User: The target is a Sel1 repeat-containing protein from Bartonella australis.

Target sequence: MYDYGQGAAQDYPEAVKWYQLAAQQGHALAQHNLGIIHRDGLGAAQNYEAAYMWSIVSLSQQQNFRTLRLRDHVASQLSQKQIARAQKATQLCINSDYKNC

Starting nanobody, numbered sequentially along the chain: QVKLEESGGGLVQAGGSLRLSCAASGSTFGIQDMGWFRQAPGKEREFVADIELVAGLTYYADSVKGRFTIYRDNYKNTVYLQMNSLKPEDTAVYYCNARLLFTNTDYWGQGTQVTVSS

The two are predicted to dock like this:
């Protein structure tokens, strides 16, 4: 049973790596999934500012009710200063064609 | 493999209520959210409601807000759709959907018929 159950738990950091590569290529679903990953700390440290940034980056390419829900939830957990910081990170990410996120 | 089993559909008069259930079984690790879509004859499948299994966050189509409520059980492997104040335009086959995060894979139930008579 070498693959039984191992892929799910032990592959989180590897899956995050693949989502990061896809997100940097402009894939809106990967950008959304990075947002979920950072909100929930799945294979990466929990980071609501990063989750907010990725949700906005994803929404700039594709409207999605799941991404709107993600954005609104993480925004409710952030201060105005944190939101402003995340919005600057969002602009840098988009302006660099998703390379400096 | 994820298997989705729907129940609770049927015939009801306008203004009535139904509760749909969808149980997920099999390899349910990584299900991020579950929800409901519906398809009336000759129409495209349309979104109805969705819930994130861990966070409990919900989202509703405008056409059902205030009438339908989605919620999950304590074990987070079954979702329910409480449908109140049903209208003839709610008549459709209702499909359960589960979306997995790490595989970007959607699973669909076989559908359950809801018929609302005038």
């Amino acid at each position: 049973m070498y693959d039984y159950g191992q892929g799910a738990a032990q592959d989180y950091p590897e899956a995050v790596k693949w989502y990061q590569l896809a997100a940097q290529q402009g894939h809106a679903l990967a950008q959304h999934n990075l947002g979920i990953i950072h909100r929930d700390g799945l294979g990466a440290a929990q980071n609501y500012e990063a989750a907010y940034m990725w949700s906005i980056v994803s929404l700039s390419q594709q409207q999605n009710f799941r991404t709107l829900r993600l954005r609104d939830h993480v925004a409710s957990q952030l201060s105005q200063k944190q939101i402003a910081r995340a919005q600057k990170a969002t602009q840098l990410c988009i302006n660099s064609d998703y390379k400096n996120c | 493999q994820v298997k989705l089993e729907e129940s609770g559909g049927g015939l009801v008069q306008a203004g009535g209520s139904l509760r749909l259930s969808c149980a997920a079984s099999g390899s349910t690790f990584g299900i991020q959210d579950m929800g409901w879509f519906r398809q009336a004859p000759g129409k495209e499948r349309e979104f109805v409601a969705d819930i994130e299994l861990v966070a409990g966050l919900t989202y509703y189509a405008d056409s059902v807000k205030g009438r339908f409520t989605i919620y999950r059980d304590n074990y987070k492997n079954t979702v329910y759709l409480q449908m109140n104040s049903l209208k003839p335009e709610d008549t459709a086959v209702y499909y359960c959907n589960a979306r997995l995060l790490f595989t970007n894979t959607d699973y669909w139930g076989q559908g359950t018929q809801v018929t609302v008579s005038s």

Reply: None of these binders has been made or tested, so every structure and binding outcome is a prediction.

User: In the first trial, does mutating the binder's glutamate 52 to aspartate, asparagine 97 to tryptophan and arginine 99 to tyrosine weaken binding?

Reply: Yes, predicted binding is far weaker. Originally, Glu52 forms salt bridges with target Arg39 and Arg69, while Asn97 and Arg99 hydrogen-bond to target Arg66 and Asn33, respectively. The variant cannot be placed reliably, but a shorter acid and bulky rings may disrupt this polar network. The starting design remains the reference.

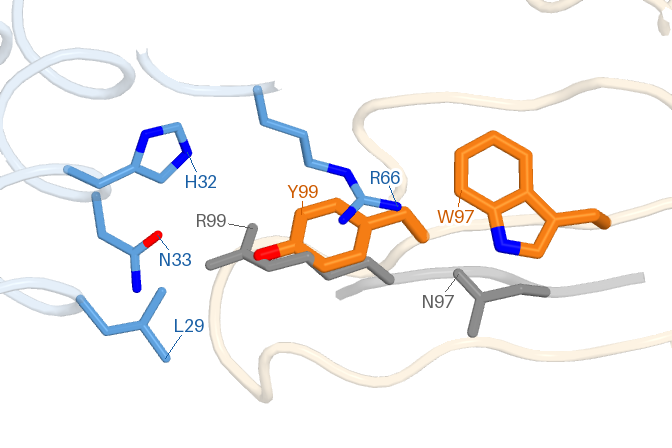
Arginine 99 to tyrosine and asparagine 97 to tryptophan near target Asn33 and Arg66, with old side chains gray, new ones orange and target residues blue. In every panel, a dashed line is a polar contact in that particular model; the discussion ignores those that don't recur across predictions.

User: Would threonine 58 to proline, leucine 101 to tyrosine and asparagine 104 to glutamine hurt the binder's grip?

Reply: Yes, they are expected to weaken it. Tyr101 gains a hydrogen bond to target Asp40 but loses the backbone bond to target Tyr19. The longer Gln104 gives up hydrogen bonds to target Tyr19 and Asn33, and position 58 stays peripheral. Binder Asn97 also releases target Arg66, so the losses seem to outweigh the gains.

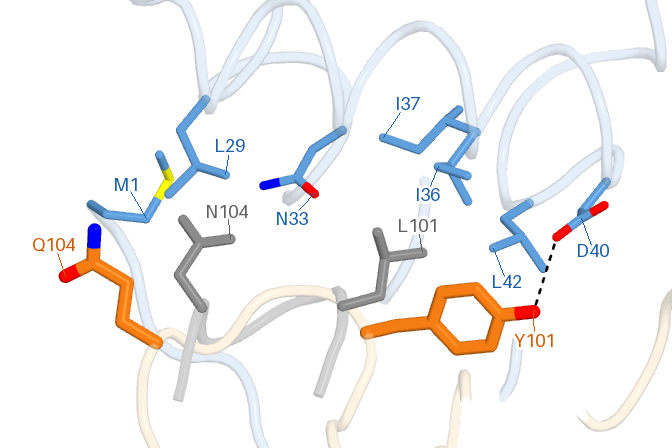
Leucine 101 to tyrosine and asparagine 104 to glutamine near target Leu29, Asn33, Ile36 and Asp40.

User: What happens with phenylalanine 29 to methionine, aspartate 50 to alanine and leucine 101 to lysine?

Reply: Binding probably deteriorates sharply, and no dependable pose emerges. Alanine cannot replace the salt bridges from Asp50 in CDR2 to target Arg66 and Arg69. Lysine adds charge where Leu101 meets the target's hydrophobic Ile36, and Met29 removes a ring from beside target Tyr12. Any of these could contribute.

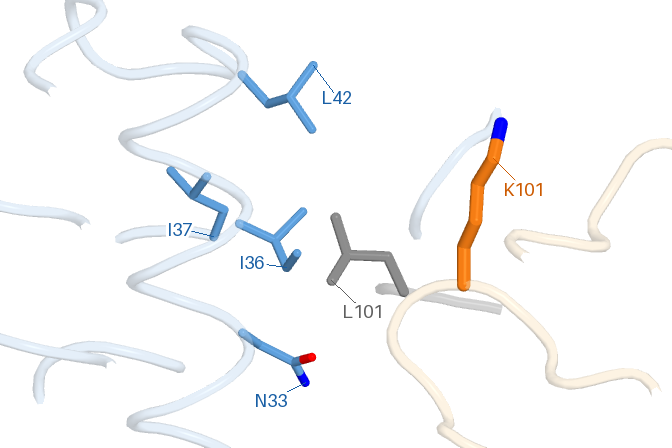
Leucine 101 to lysine near target Asn33, Ile36, Ile37 and Leu42.

User: Is a variant with glutamine 32 to methionine, leucine 101 to methionine and phenylalanine 102 to valine predicted to bind more strongly?

Reply: No, it appears to bind far more weakly, with no trustworthy placement. In the reference, Gln32 and Leu101 rest against target Ile36, while Phe102 in CDR3 nestles among target Tyr12, Ala15, Tyr19 and Ile37. Valine may be too short for that hydrophobic pocket, though the methionines could also matter.

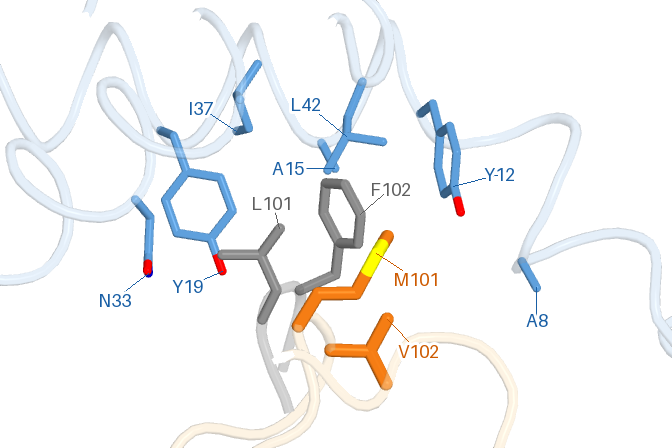
Phenylalanine 102 to valine and leucine 101 to methionine, overlaid on the reference pose near target Tyr12, Tyr19 and Ile37.

User: Good or bad for binding: phenylalanine 29 to tyrosine and threonine 58 to arginine?

Reply: Bad, by prediction. Phe29 sits against target Ala8 and Tyr12, whereas Tyr29 only grazes that area and Arg58 finds no lasting partner. The binder shifts, and its Asp50 loses contact with target Phe65 and the backbone bond to target Arg69. The cost may lie in that more distant disturbance.

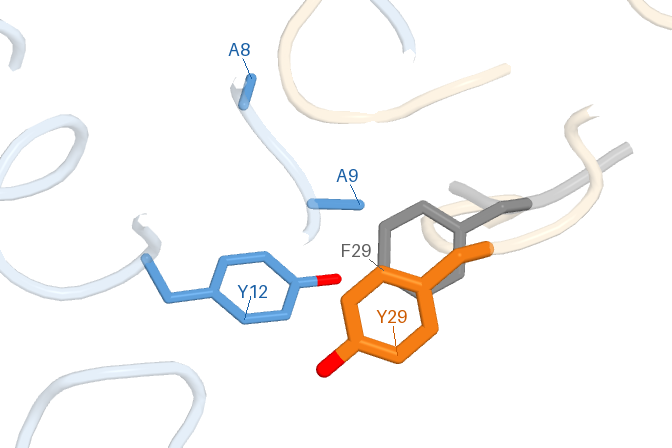
Phenylalanine 29 to tyrosine near target Ala8, Ala9 and Tyr12.

User: Do phenylalanine 29 to asparagine, leucine 57 to alanine and asparagine 97 to arginine make it a weaker binder?

Reply: Yes, much weaker in the prediction, and it docks differently. Ala57 loses leucine's hold on target Arg69 and His73, and Asn29 merely skims the target's first residues. Arg97 loses the hydrogen bond to target Arg66, plausibly because the positive charges repel.

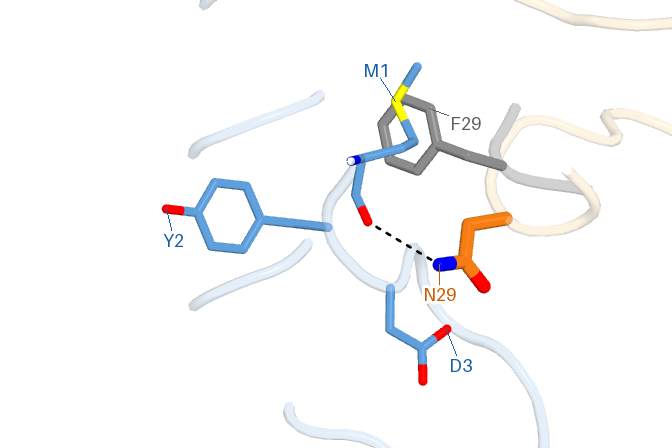
Phenylalanine 29 to asparagine near target Met1, Tyr2 and Asp3, with the old binder overlaid on the new pose.

User: Would methionine 34 to isoleucine, arginine 99 to tyrosine and phenylalanine 102 to isoleucine hurt its grip?

Reply: Yes, modelled binding weakens. Tyr99 keeps the hydrogen bond to target Asn33 and removes a positive charge beside target Arg66. However, Ile102 lies against only target Tyr12, keeping its backbone bond to Tyr19 but apparently underfilling the pocket. Position 34 stays off the interface, and binder Phe47 and Asp50 slip off target Phe65.

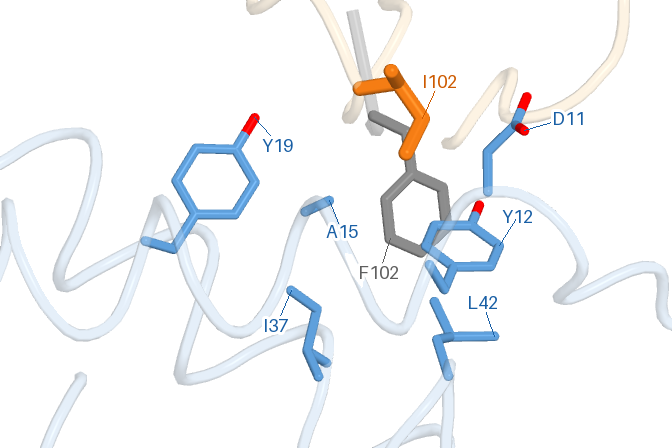
Phenylalanine 102 to isoleucine near target Tyr12, Ala15, Tyr19 and Ile37.

User: What happens when the binder carries threonine 28 to isoleucine and phenylalanine 29 to serine?

Reply: Binding probably improves, and this becomes the reference. Position 28 in CDR1 makes no lasting contact either way, and Ser29 trades contact with target Ala8 and Tyr12 for a light brush with Tyr2 and Tyr4. As the pose shifts, binder Arg99 and Asn104 lose hydrogen bonds to target Asn33 and Tyr19, respectively. The contacts do not explain the gain, but the ring at 29 is evidently dispensable.

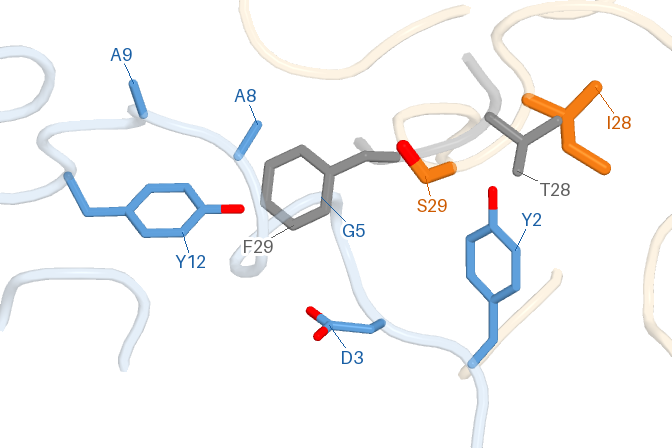
Phenylalanine 29 to serine and threonine 28 to isoleucine near target Tyr2, Ala8 and Tyr12.

User: Is binding predicted to strengthen with glycine 30 to serine, glutamine 32 to histidine and phenylalanine 102 to leucine?

Reply: Yes, it appears stronger, and all three mutations join the reference. Leu102 keeps phenylalanine's contacts with target Tyr12, Tyr19 and Ile37, adds Ile36 and Asn33, and gains a backbone hydrogen bond to Asn33. Ser30 and His32 leave target Tyr4 and contribute little directly, while binder Asp33 gains a salt bridge to target Arg69. Leucine may seat the loop better, though no trial isolates it.

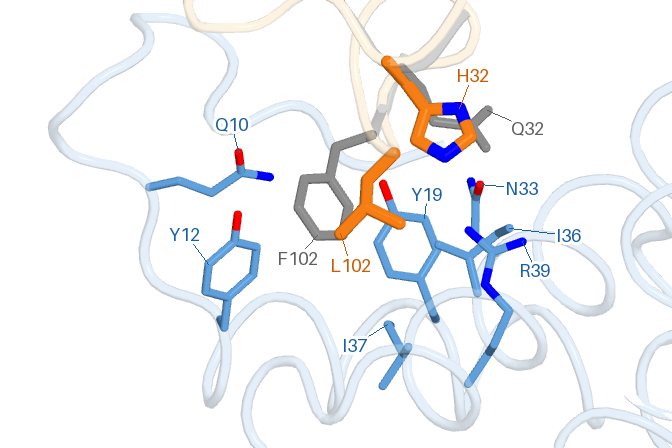
Phenylalanine 102 to leucine and glutamine 32 to histidine near target Tyr12, Tyr19, Asn33, Ile36 and Arg39.

User: Good or bad: aspartate 33 to arginine, methionine 34 to isoleucine and glycine 56 to arginine?

Reply: Very bad, according to the prediction. Binder Asp33 pairs with target Arg66 and Arg69, and arginine likely turns that attraction into repulsion. Neither Ile34 nor Arg56 engages the target, and the shifted binder's Phe47 and Asp50 come away from target Phe65.

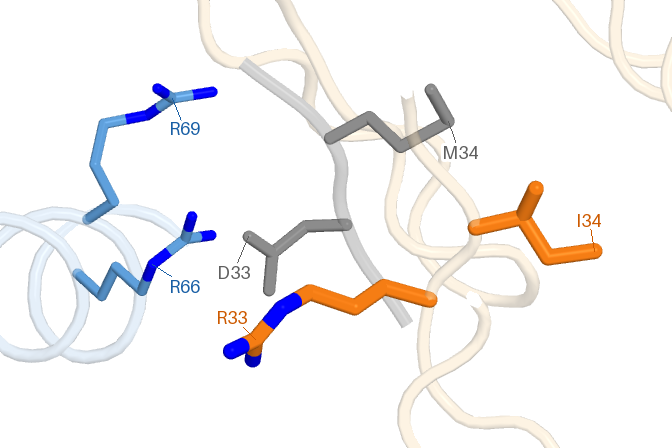
Aspartate 33 to arginine and methionine 34 to isoleucine, with target Arg66 and Arg69.

User: Does aspartate 33 to arginine with methionine 34 to isoleucine and arginine 99 to phenylalanine weaken the binder?

Reply: Yes, computed binding is weaker, with a different pose. Arg33 again replaces salt bridges with a like charge beside target Arg66. Phe99 removes another such charge but loses contact altogether, and Ile34 has no partner. The charge reversal is a natural suspect, although both trials that carry it also carry Ile34.

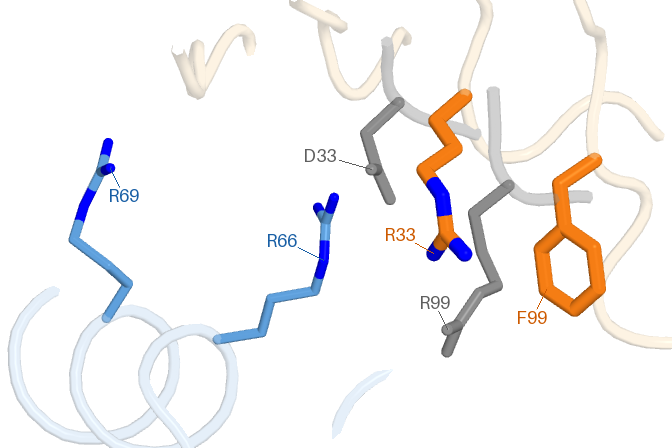
Aspartate 33 to arginine and arginine 99 to phenylalanine, with target Arg66 and Arg69.

User: Would histidine 32 to glycine, aspartate 33 to glutamate and leucine 102 to isoleucine hurt its grip?

Reply: Yes, a large loss is predicted. Glu33 keeps the salt bridge to target Arg66 but not Arg69. Ile102 retains its backbone bonds yet no longer lies against target Asn33 and Ile36, and Gly32 gives up only faint contacts. The binder also loses contacts with target Phe65. Matching charge or hydrophobicity seems insufficient when shape changes.

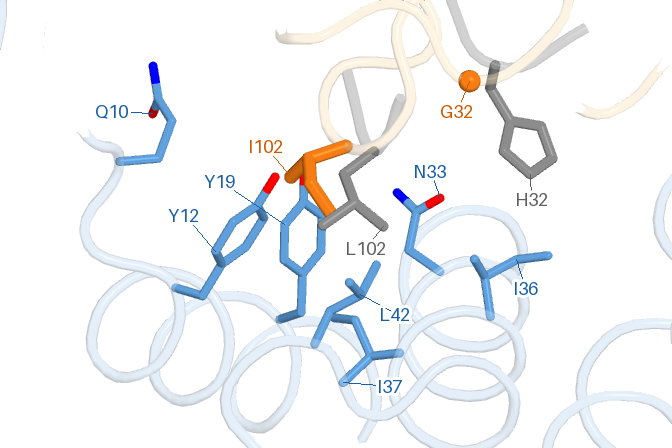
Leucine 102 to isoleucine and histidine 32 to glycine near target Tyr12, Tyr19, Asn33 and Ile36.

User: What happens with leucine 57 to valine, threonine 58 to glycine and leucine 102 to proline?

Reply: Binding probably falls steeply. Val57 preserves the contacts with target Arg69 and His73, and position 58 stays marginal. Pro102 retreats to target Tyr12 and Ala15, leaving Ile36 and Ile37. It also loses the backbone bond to target Asn33, perhaps because proline has no amide hydrogen to donate.

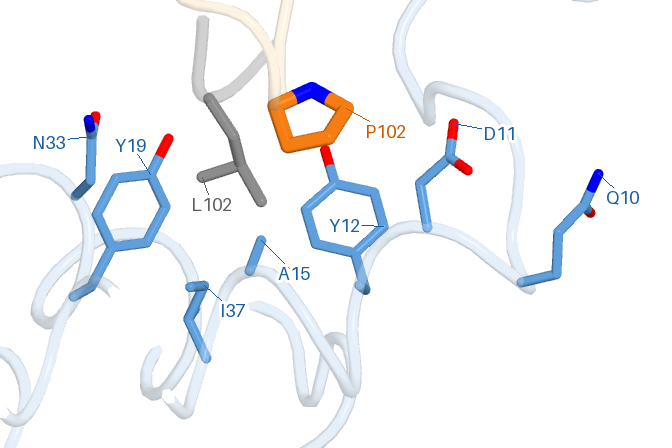
Leucine 102 to proline near target Tyr12, Ala15, Tyr19, Asn33 and Ile37.

User: Is a variant with tyrosine 59 to methionine, arginine 99 to asparagine and threonine 103 to valine predicted to bind more strongly?

Reply: Yes, it appears to, and it becomes the reference. Met59 covers target Phe65, Leu68 and Arg69 as tyrosine does, and Val103 only brushes target Tyr19. Asn99 stays against target Arg66 without a positive charge, while binder Asp106 gains a salt bridge to that arginine and Asn104 hydrogen-bonds to target Asn33. Relieved repulsion is plausible, but the credit cannot be divided.

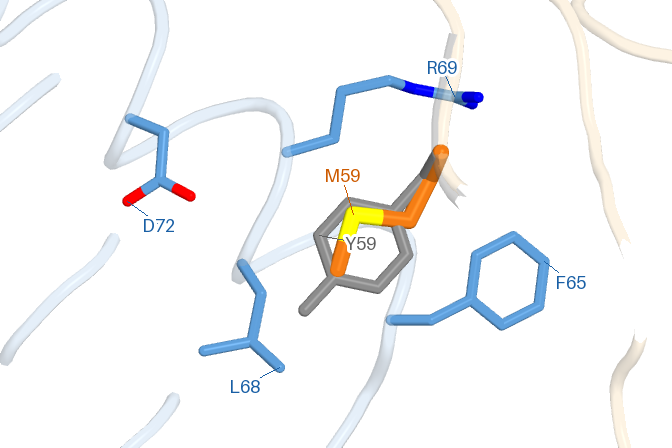
Tyrosine 59 to methionine near target Phe65, Leu68 and Arg69.

User: Good or bad: methionine 59 to serine, asparagine 99 to phenylalanine and leucine 102 to glutamine?

Reply: Decidedly bad, as modelled. The small Ser59 keeps target Phe65 but loses Leu68 and Arg69, and Phe99 moves from target Arg66 to Asn33. Gln102 forfeits leucine's backbone bonds and ends up by target Asp11 and Tyr12, suggesting that a polar side chain suits the pocket poorly.

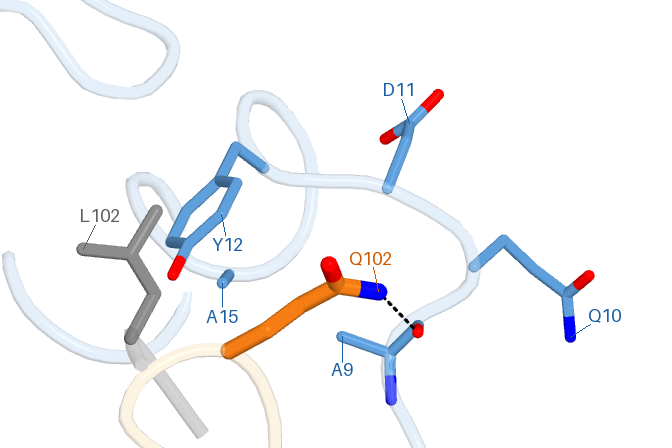
Leucine 102 to glutamine near target Asp11, Tyr12 and Ala15, with the old binder overlaid on the new pose.

User: Do serine 30 to threonine, leucine 101 to alanine and asparagine 104 to glycine make it a weaker binder?

Reply: Yes, far weaker by prediction. Leu101 now rests on target Tyr4 and Leu42, which alanine fails to reach. Gly104 loses the hydrogen bond to target Asn33, and position 30 stays out of contact. Binder Asp106 also parts from target Arg66, so trimming these side chains may loosen CDR3 more widely.

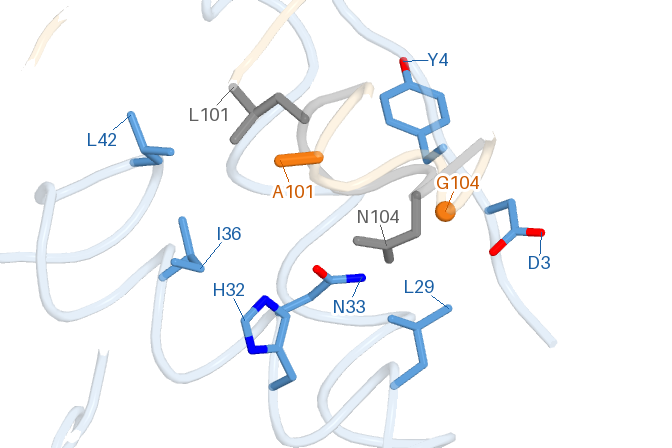
Leucine 101 to alanine and asparagine 104 to glycine near target Tyr4, Leu29, Asn33 and Leu42.

User: Would serine 29 to arginine, glutamate 52 to tyrosine and asparagine 104 to leucine hurt its grip?

Reply: Yes, severely in the prediction, which leaves the pose uncertain. Tyrosine cannot reproduce Glu52's salt bridges to target Arg39 and Arg69, nor leucine the side-chain hydrogen bond from Asn104 to target Asn33. Ser29 has little contact to lose, so the missing polar partners are the likelier cause.

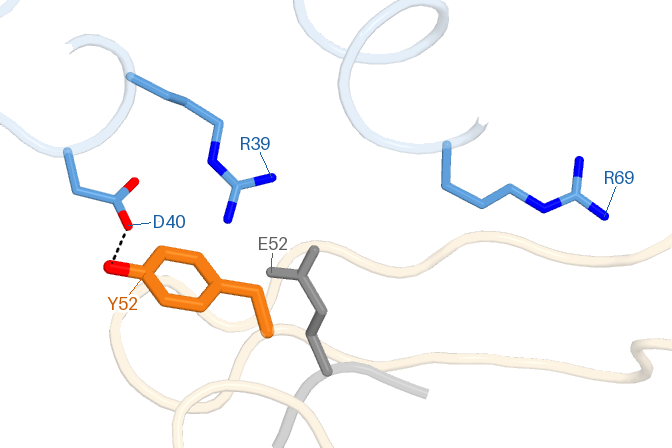
Glutamate 52 to tyrosine near target Arg39, Asp40 and Arg69.

User: What happens with aspartate 33 to glutamate, threonine 58 to isoleucine and methionine 59 to tyrosine?

Reply: Binding probably deteriorates greatly. Glu33 again pairs with target Arg66 alone, Ile58 makes no lasting contact, and Tyr59 keeps only target Arg69. The shifted binder's Phe47 and Asp50 leave target Phe65, and Glu52 nears the like-charged target Asp40. Since earlier references carry Tyr59, the longer acid is the stronger suspect.

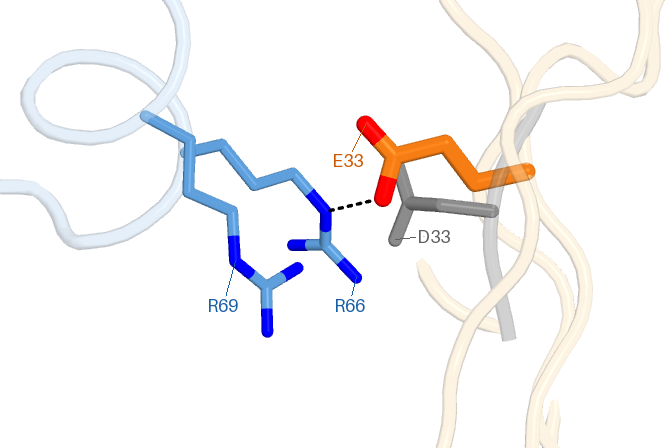
Aspartate 33 to glutamate beside target Arg66 and Arg69.

User: Is binding predicted to strengthen with asparagine 99 to aspartate and valine 103 to arginine?

Reply: No, it appears far weaker. Asp99 gains a salt bridge to target Arg66, but binder Asp106 loses its own, so the acids may compete. Arg103 only skims target Tyr4 and Gly5 instead of Tyr19, and the neighboring Leu102 loses its backbone bond to target Asn33. Either mutation could be responsible.

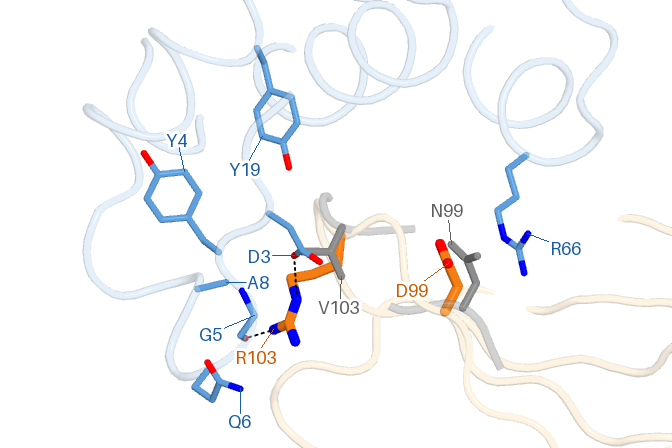
Valine 103 to arginine and asparagine 99 to aspartate, with target Tyr4, Gly5, Tyr19 and Arg66.

User: Which design comes out best, and what does this target want?

Reply: The best carries Ile28, Ser29, Ser30, His32, Met59, Asn99, Leu102 and Val103. It is predicted to bind far better than the starting design, with a confidently modelled interface.

Its sequence is: QVKLEESGGGLVQAGGSLRLSCAASGSISSIHDMGWFRQAPGKEREFVADIELVAGLTMYADSVKGRFTIYRDNYKNTVYLQMNSLKPEDTAVYYCNANLLLVNTDYWGQGTQVTVSS

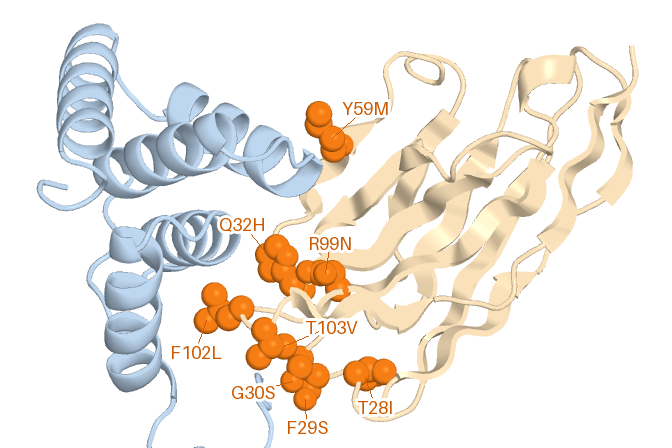
The final complex, with the target pale blue, the binder pale orange and side chains that differ from the start as orange spheres.

The predictions favor acids facing the target's arginines: binder Asp33 for Arg66 and Arg69, Asp50 for Arg69, Glu52 for Arg39 and Arg69, and Asp106 for Arg66. Neutral, polar Asn97 and Asn99 complete the setting around target Arg66, while Asn104 hydrogen-bonds to target Asn33.

They also favor well-fitted hydrophobic side chains. Binder Leu102 sits among target Tyr12, Tyr19 and Ile37, with backbone bonds to Tyr19 and Asn33, and binder Leu101 meets target Tyr4 and Leu42. The binder's Phe37, Phe47 and Met59 cover target Phe65, and its Leu57 lies along target Arg69 and His73.

Because the mutations come in groups, the warnings are inferences. The predictions disfavor arginine or glutamate at binder position 33, replacing Asp50 or Glu52, large side chains at 97, aromatics at 99, trimming Leu101 and Asn104, and valine, isoleucine, proline or glutamine at 102. A new salt bridge is no assurance of better predicted binding when established contacts are lost with it.